The target was an FMN-binding domain-containing protein from Verrucomicrobiales, with the sequence: MAITFLGSFVSAAEKVYEKPSTFMTRHFGAIPQTQVITLSGTQSKQLKSILGHKYATKKIRYWQANGKAAWILEEKGKSEPITTGIIVKDGKISELKVLVYRESHGWEVTRPFFTKQFVGSSLDGKVLNKKVDGIVGATLSVRALKKLAAVALYLSQETGK

The starting design was an 89-residue minibinder: SFMEKLKKEIDKYAKKLIKKNLSLKDLVKEAQKYMKKQEKRIEKVVKKEFKGKSEKEIKEIIAALQEQVKDFMYDLIDKYRGEKKKKNQ

Computed backbone of the complex, before any changes:
């Protein structure tokens, strides 16, 4: 019967849209050697300003090759972290992709029709220079992704050379 | 089957929705409203078809099918929105 069809019931709170290794391979071919930025006091204050809270560590891993940098970052949406891969090239986002989403609501932010809004964005102070249309019922997830986009742009600026 | 028929209806709806040239916010709002109606249809059919199952099992089946149908709808919206943007370039 079509209703009782194939496959197991999905009850997981966590949904993996792309593994970090796959995200990296897709953008670089061979994954570059991991780099680390150790945040200065000024850099830590700037991240706090963007995020609205202290970042958990002073050391942040990143990968760079072929004129672009990759960041795999997390920010809480409503109650759970959203794991997001972000590619920055020439001070602009070339891709933002939700890799892991851990809630049953607000998942529309994982869709290309939403995440493509970030492409071409650059940093204007602590916020993005382009407007990002929100999604009804996903305000906290939208906010989280906007924060992560700004963080990735800022960190790329700081390492970017 | 019910699911095959529903998927065909959703496909027609997604094409029609993209033709409206709505803002992203209004597009998602309309899609959410439509999907709420389809969620009620799924609930009704599952409760009828699985009358002998526990209430917990029925709720799990409903949630799984609603998620599958919602993913299907948004995959089509992504597809047709992408195709339209390529034509306009």
């Amino acid at each position: 019967m079509a209703i009782t069809f194939l496959g197991s019931f999905v009850s997981a709170a966590e949904k993996v849209y792309e593994k970090p290794s796959t995200f990296m391979t897709r953008h670089f071919g061979a994954i570059p050697q991991t780099q680390v930025i150790t945040l200065s006091g000024t850099q830590s204050k700037q991240l706090k300003s963007i995020l609205g809270h202290k970042y958990a560590t002073k050391k942040i891993r990143y990968w760079q090759a072929n004129g672009k940098a990759a960041w795999i970052l997390e920010e809480k949406g409503k109650s759970e972290p959203i794991t997001t891969g972000i590619i920055v090239k020439d001070g602009k986002i070339s891709e933002l992709k939700v890799l892991v989403y851990r809630e049953s609501h607000g998942w529309e932010v994982t869709r290309p029709f939403f995440t493509k809004q970030f492409v071409g964005s650059s940093l204007d102070g602590k916020v993005l220079n382009k407007k990002v249309d929100g999604i009804v019922g996903a305000t906290l997830s939208v906010r989280a992704l906007k924060k992560l986009a700004a963080v990735a742009l800022y960190l790329s600026q700081e390492t970017g050379k | 089957s019910f699911m095959e028929k529903l998927k065909k209806e959703i496909d027609k709806y997604a094409k029609k929705l993209i033709k409206k040239n709505l803002s992203l916010k209004d597009l998602v709002k309309e899609a959410q409203k439509y999907m709420k109606k389809q969620e009620k249809r799924i609930e009704k059919v599952v409760k009828k078809e699985f009358k002998g199952k526990s209430e917990k099992e029925i709720k799990e089946i409903i949630a799984a099918l609603q998620e599958q149908v919602k993913d299907f709808m948004y995959d089509l919206i992504d597809k047709y929105r992408g195709e339209k943007k390529k034509k306009n370039q």

The site centred on a helical stretch of the target, where W107, F113 and F114 lay among the charged E108 and R111. A nearby loop supplied D133 to V136, and the target's N-terminal region added I3, F5 and K15. The binder met this surface mainly through its second and third helices. The structures and binding effects described here, however plausible, are only predictions.

The first round made the swap V28->A in helix 2, where valine had rested against target F113 and I135. The variant ranked better and became the current lead. Alanine kept only the I135 contact, and the binder shifted, suggesting that a smaller side chain let the helix settle more comfortably.

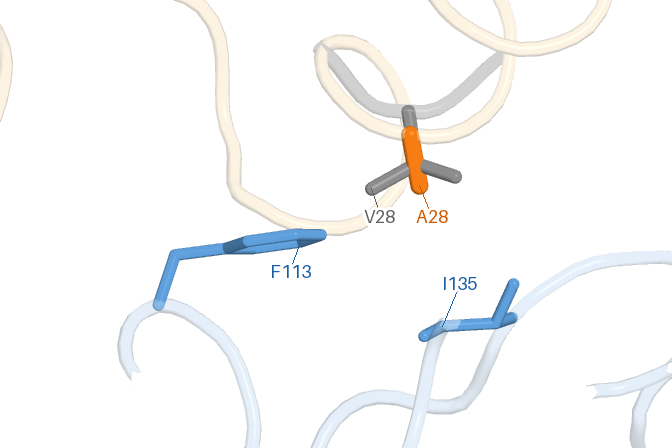
V28->A beside target F113 and I135, with the old side chain gray, the new one orange and target residues blue. Throughout, dashed lines are the polar contacts of just the one model drawn; the text follows the consensus of the predictions, so the two can differ.

Round 2 tried D78->N in helix 3. The aspartate had formed a salt bridge with target R111, touched P112 and hydrogen-bonded to the backbone of F113. Predicted binding was far weaker, and the binder could not be placed reliably. Asparagine has nearly the same shape but is neutral, so the charge probably mattered.

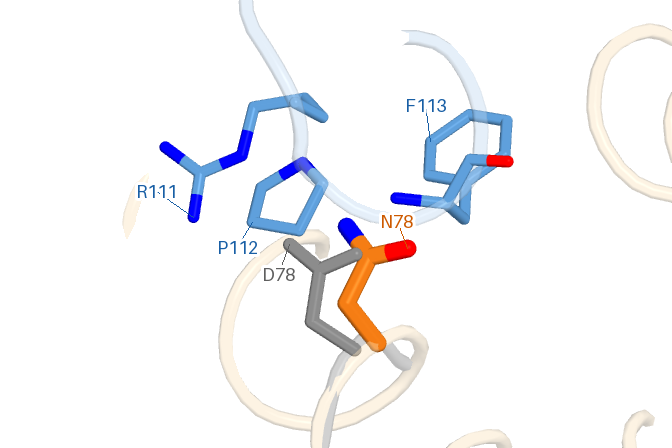
D78->N laid onto the earlier pose, with target R111, P112 and F113.

Next, E67->W replaced a helix 3 glutamate that had paired with target K15. This design ranked worse. Its position on the target was uncertain, but losing the acidic partner for the lysine was a likely cost.

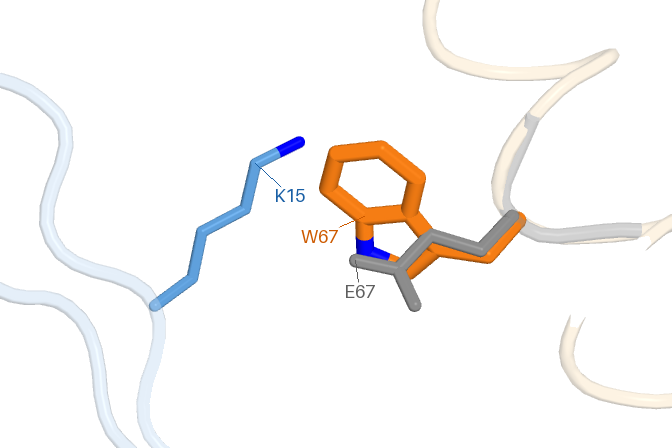
E67->W laid onto the earlier pose, beside target K15.

In round 4, D78->G removed the side chain that met target R111, P112 and the F113 backbone. The variant underperformed badly in silico and gave no dependable model of the complex. Glycine could supply neither the charge nor the side-chain hydrogen bond, and may also have loosened the helix.

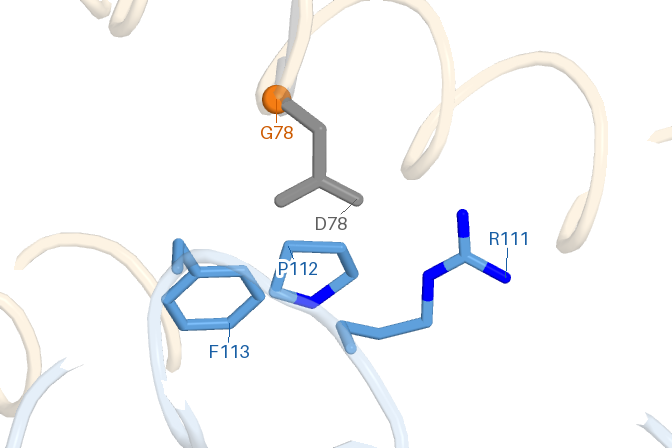
D78->G superimposed on the earlier pose, near target R111, P112 and F113.

Round 5 combined L24->Y and K25->E in helix 2. The leucine had nestled among target F113, F114, Q117 and D133, while the lysine only grazed G134. The pair ranked far worse, with no trustworthy binding arrangement. Tyrosine may have been too bulky, but its effect could not be separated from the charge reversal.

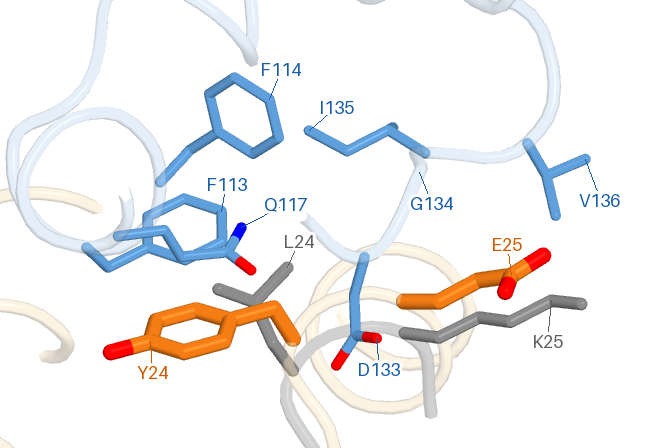
L24->Y and K25->E, with target F113, F114, Q117 and D133 to V136.

Round 6 paired A28->M, at the contact with target I135, and D78->K, at the salt bridge to target R111. The result was expected to be a much weaker binder, and its placement was unresolved. Lysine facing arginine would plausibly be repelled, although crowding by methionine could have contributed.

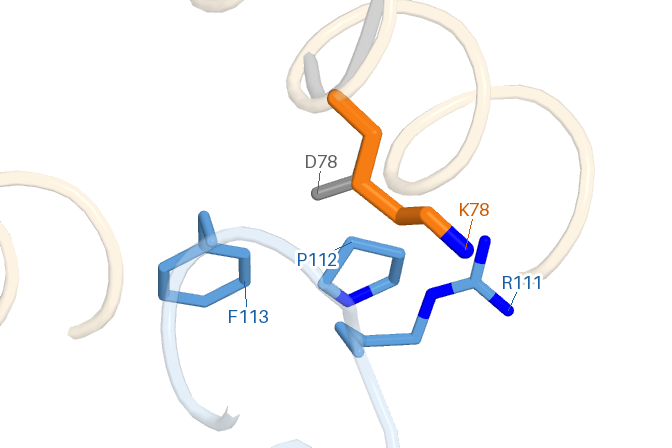
D78->K laid onto the earlier pose, with target R111, P112 and F113.

The swap K70->M changed a helix 3 lysine lying against target W107. It was predicted to be damaging. Methionine still touched W107, while binder L65 gained contact with target I3 and binder Y74 a hydrogen bond to target E108. These contacts did not explain the decline; perhaps the tryptophan ring favored a positive charge nearby.

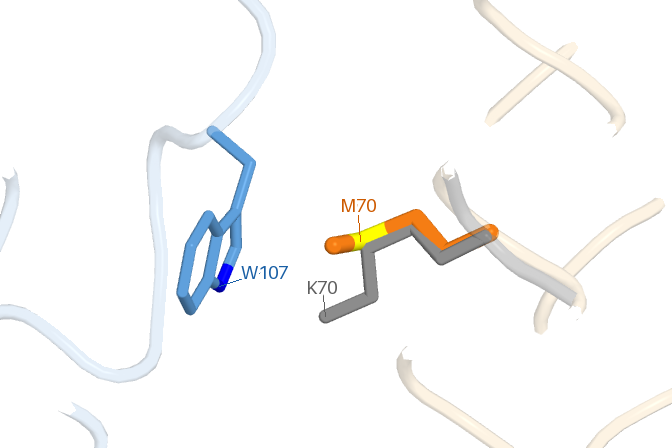
K70->M beside target W107, with the old binder laid onto the new pose.

Round 8 introduced L24->K where leucine had contacted target F113, F114, Q117 and D133. Predicted binding was much weaker, and no reliable pose emerged. Burying a charge beside the phenylalanines probably cost more than any attraction to D133 could repay.

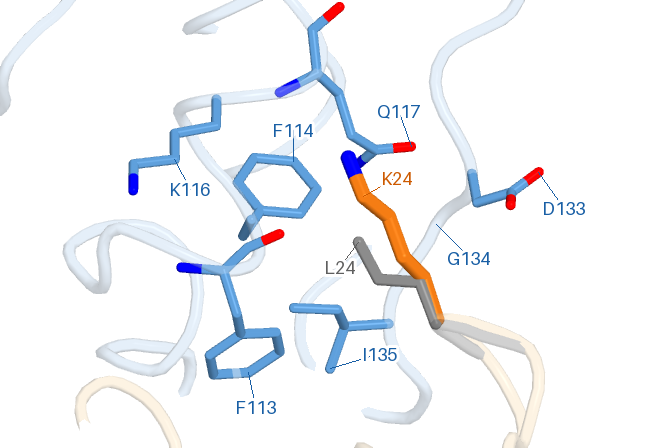
L24->K laid onto the earlier pose, among target residues including F113, F114, Q117 and D133.

L24->N then put an amide in place of the same leucine, against the same target patch. It ranked far worse, again without a credible docking position. Because asparagine is close to leucine in size, the result pointed to a need for nonpolar character.

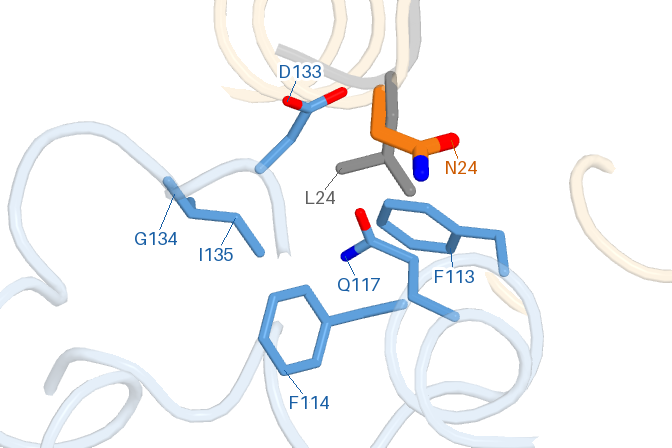
L24->N superimposed on the earlier pose, near target F113, F114, Q117 and D133.

Round 10 made the swap K70->R at the contact with target W107. It outperformed the current lead in silico and was carried forward with A28. Arginine stayed against W107, and binder Y74 gained a hydrogen bond to target E108. That bond had also appeared with methionine, so the likelier explanation was arginine's flat, positively charged end, which suits an aromatic ring.

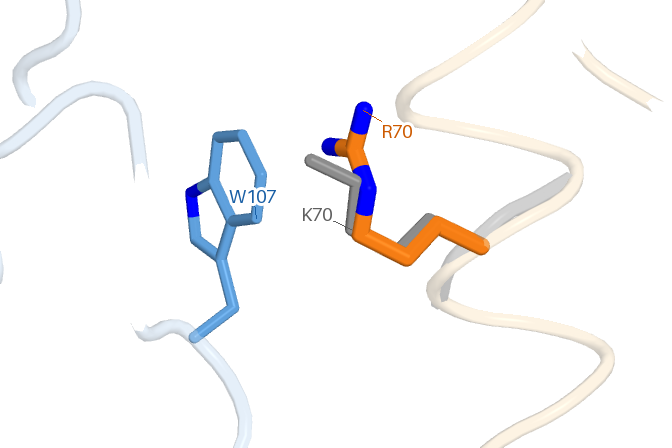
K70->R beside target W107, with the old binder laid onto the new pose.

I61->M altered a helix 3 position with no consistent target contact. The swap was predicted to be tolerated, ranking about level, and was not kept. Methionine reached target L6, but this peripheral contact apparently added little.

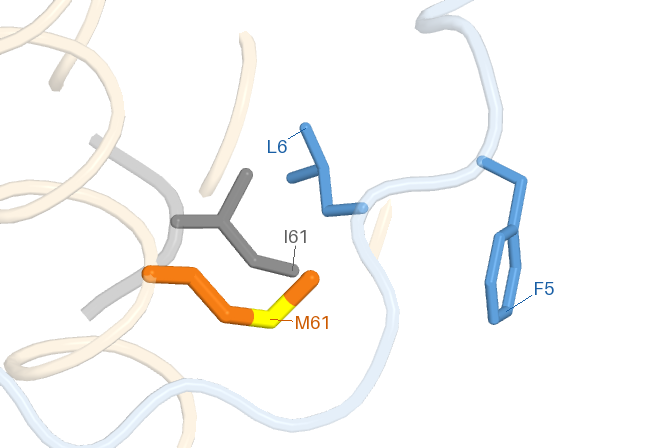
I61->M near target F5 and L6.

Round 12 combined F2->R in helix 1 with L27->I in helix 2. In the current lead, the phenylalanine had no lasting target contact and the leucine just brushed target F113. The variant ranked worse. The binder shifted, and neither new residue engaged the target steadily. Either swap might have disturbed the packing of the binder's own helices.

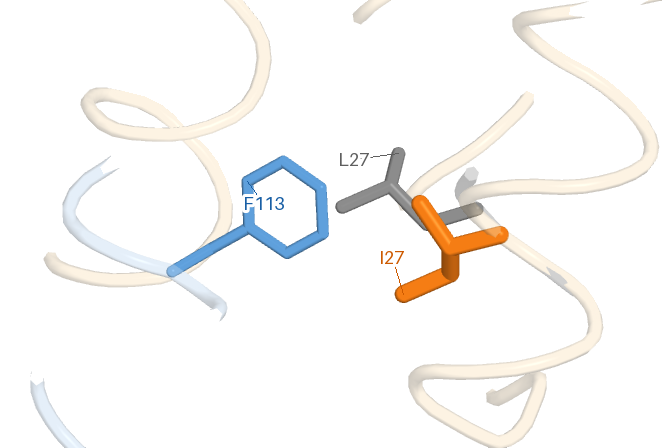
L27->I near target F113.

With E67->I, a branched hydrocarbon replaced the glutamate bridging to target K15. This was predicted to be severely damaging. Isoleucine touched target A12, binder V45 and L65 reached target I3 and F5 respectively, and binder D71 gained a salt bridge to target R111. Those additions apparently could not make up for the lost charge pair.

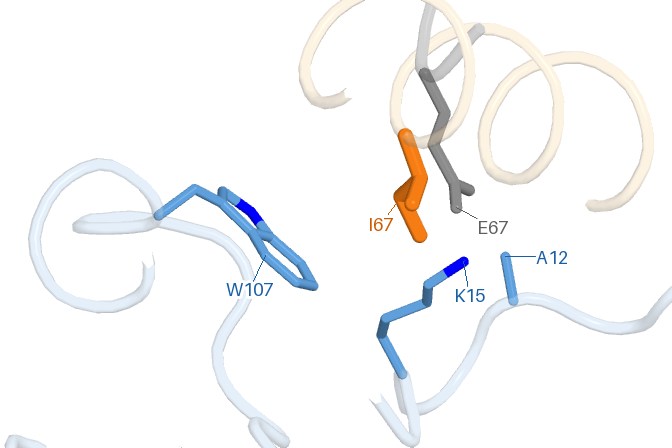
E67->I with target A12, K15 and W107.

Round 14 tested L24->S, shortening the residue that lay against target F113, F114 and Q117. Predicted binding was weaker. Serine hydrogen-bonded to the F113 backbone and touched Q117, while binder A28 gained contacts with target E108 and F113. A small polar group could evidently fit, but seemed a poor substitute for nonpolar packing against the rings.

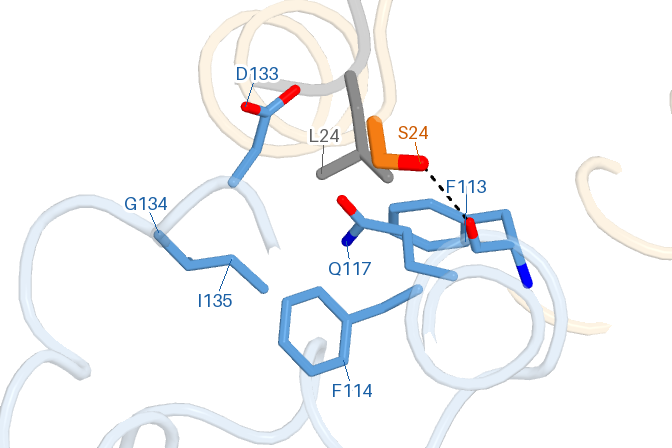
L24->S among target F113, F114, Q117 and D133 to I135.

K25->Q changed the neighboring lysine, which had only skimmed target G134 and V136. The ranking was essentially unchanged, and the current lead stood. Glutamine settled against V136 and binder L24 gained contact with target I135, neither with apparent benefit.

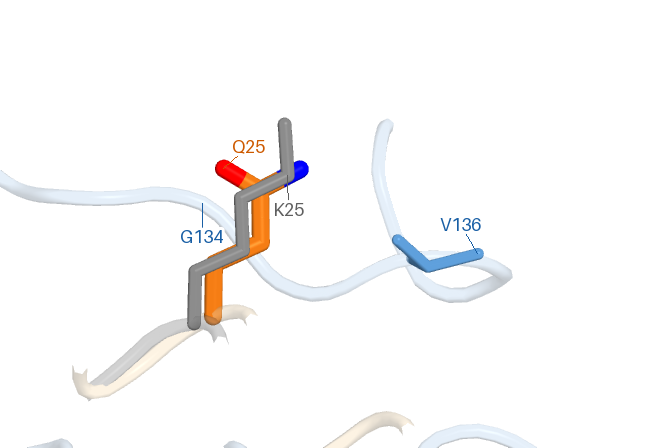
K25->Q beside target G134 and V136.

Round 16 joined K8->A, at a helix 1 position without steady target contact, to E67->D, at the salt bridge with target K15. This design was expected to be a stronger binder, and both swaps were kept. Aspartate preserved the bridge and also packed against K15, while alanine stayed out of the interface. The shorter acid may have fitted more snugly, or alanine may have stabilized its helix; neither was tested alone.

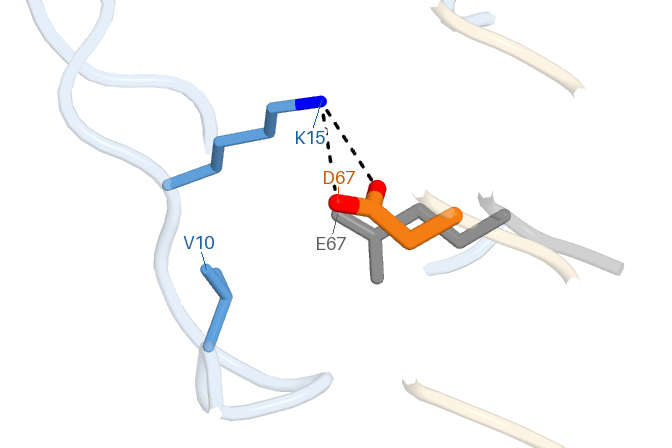
E67->D with target V10 and K15.

L24->V trimmed the leucine contacting target F113, F114, Q117 and D133. The swap was predicted to be advantageous and entered the current lead. Valine retained those partners. Binder K25 gained contact with target D133 and binder A28 with target F113, although binder I77 lost touch with F113. A smaller, still nonpolar side chain probably let helix 2 approach more closely.

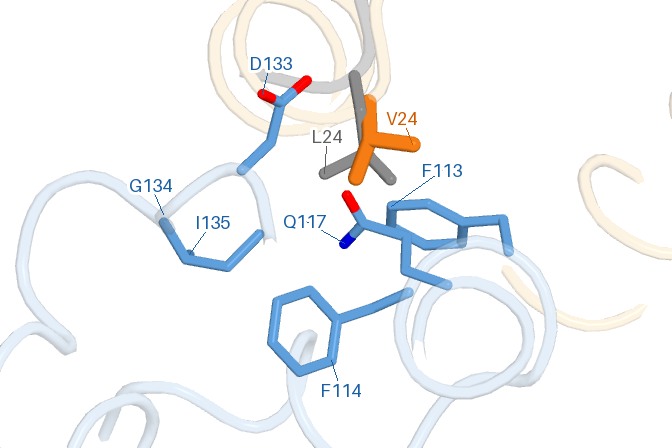
L24->V among target F113, F114, Q117 and D133 to I135.

Round 18 made the swap N21->G in a binder loop, where asparagine had no persistent target contact. It ranked about the same and was not adopted. Glycine likewise stayed uninvolved, consistent with a position that mattered little to the interface.

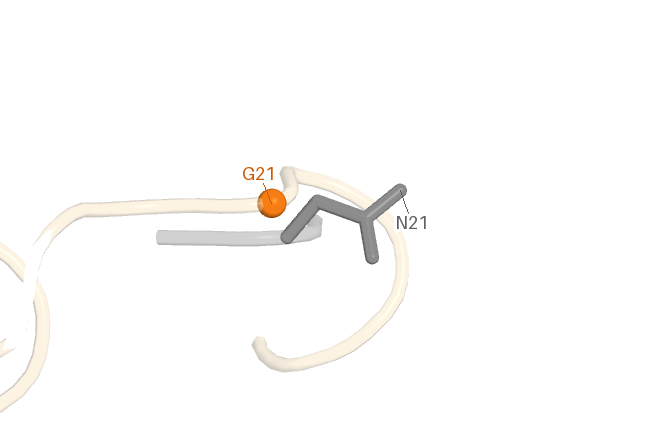
N21->G, with no target residue close enough to be drawn.

The best design overall came from round 17 and ranked far better than the start. It carried K8->A, L24->V, V28->A, E67->D and K70->R: SFMEKLKAEIDKYAKKLIKKNLSVKDLAKEAQKYMKKQEKRIEKVVKKEFKGKSEKEIKEIIAALQDQVRDFMYDLIDKYRGEKKKKNQ

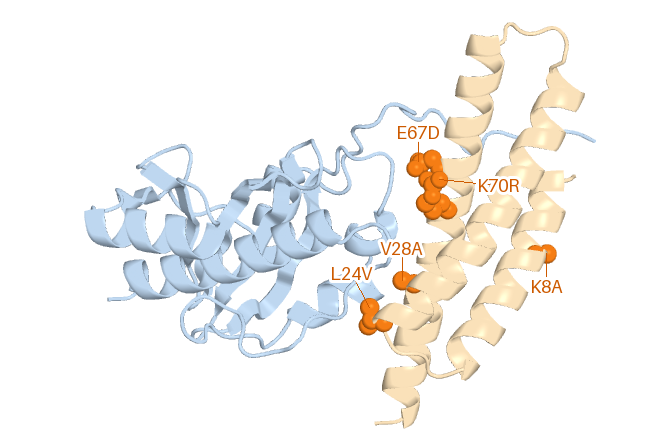
The final complex, with the target pale blue, the binder pale orange and side chains that differ from the start as orange spheres.

Against this target, the predictions favored acidic residues along binder helix 3. D78 engaged target R111 and the F113 backbone, and every design lacking it ranked far worse. Binder position 67 needed an acid facing target K15, with aspartate in the best design. Binder D71 and D75 also paired with target K15 and R111 respectively, but were never varied. At binder position 70, against target W107, arginine was preferred to lysine, and lysine to methionine.

On helix 2, the predictions favored compact nonpolar side chains: valine at 24 against target F113 and F114, and alanine at 28 against target F113 and I135. Binder Q32 and Y74 hydrogen-bonded to target E108, though alternatives went untested. The changes to avoid, on these predictions, were removing the acids at binder positions 67 and 78, neutralizing position 70, and placing polar, charged or possibly bulky residues at 24. Extra contacts elsewhere did not compensate when the chemistry at these positions was lost.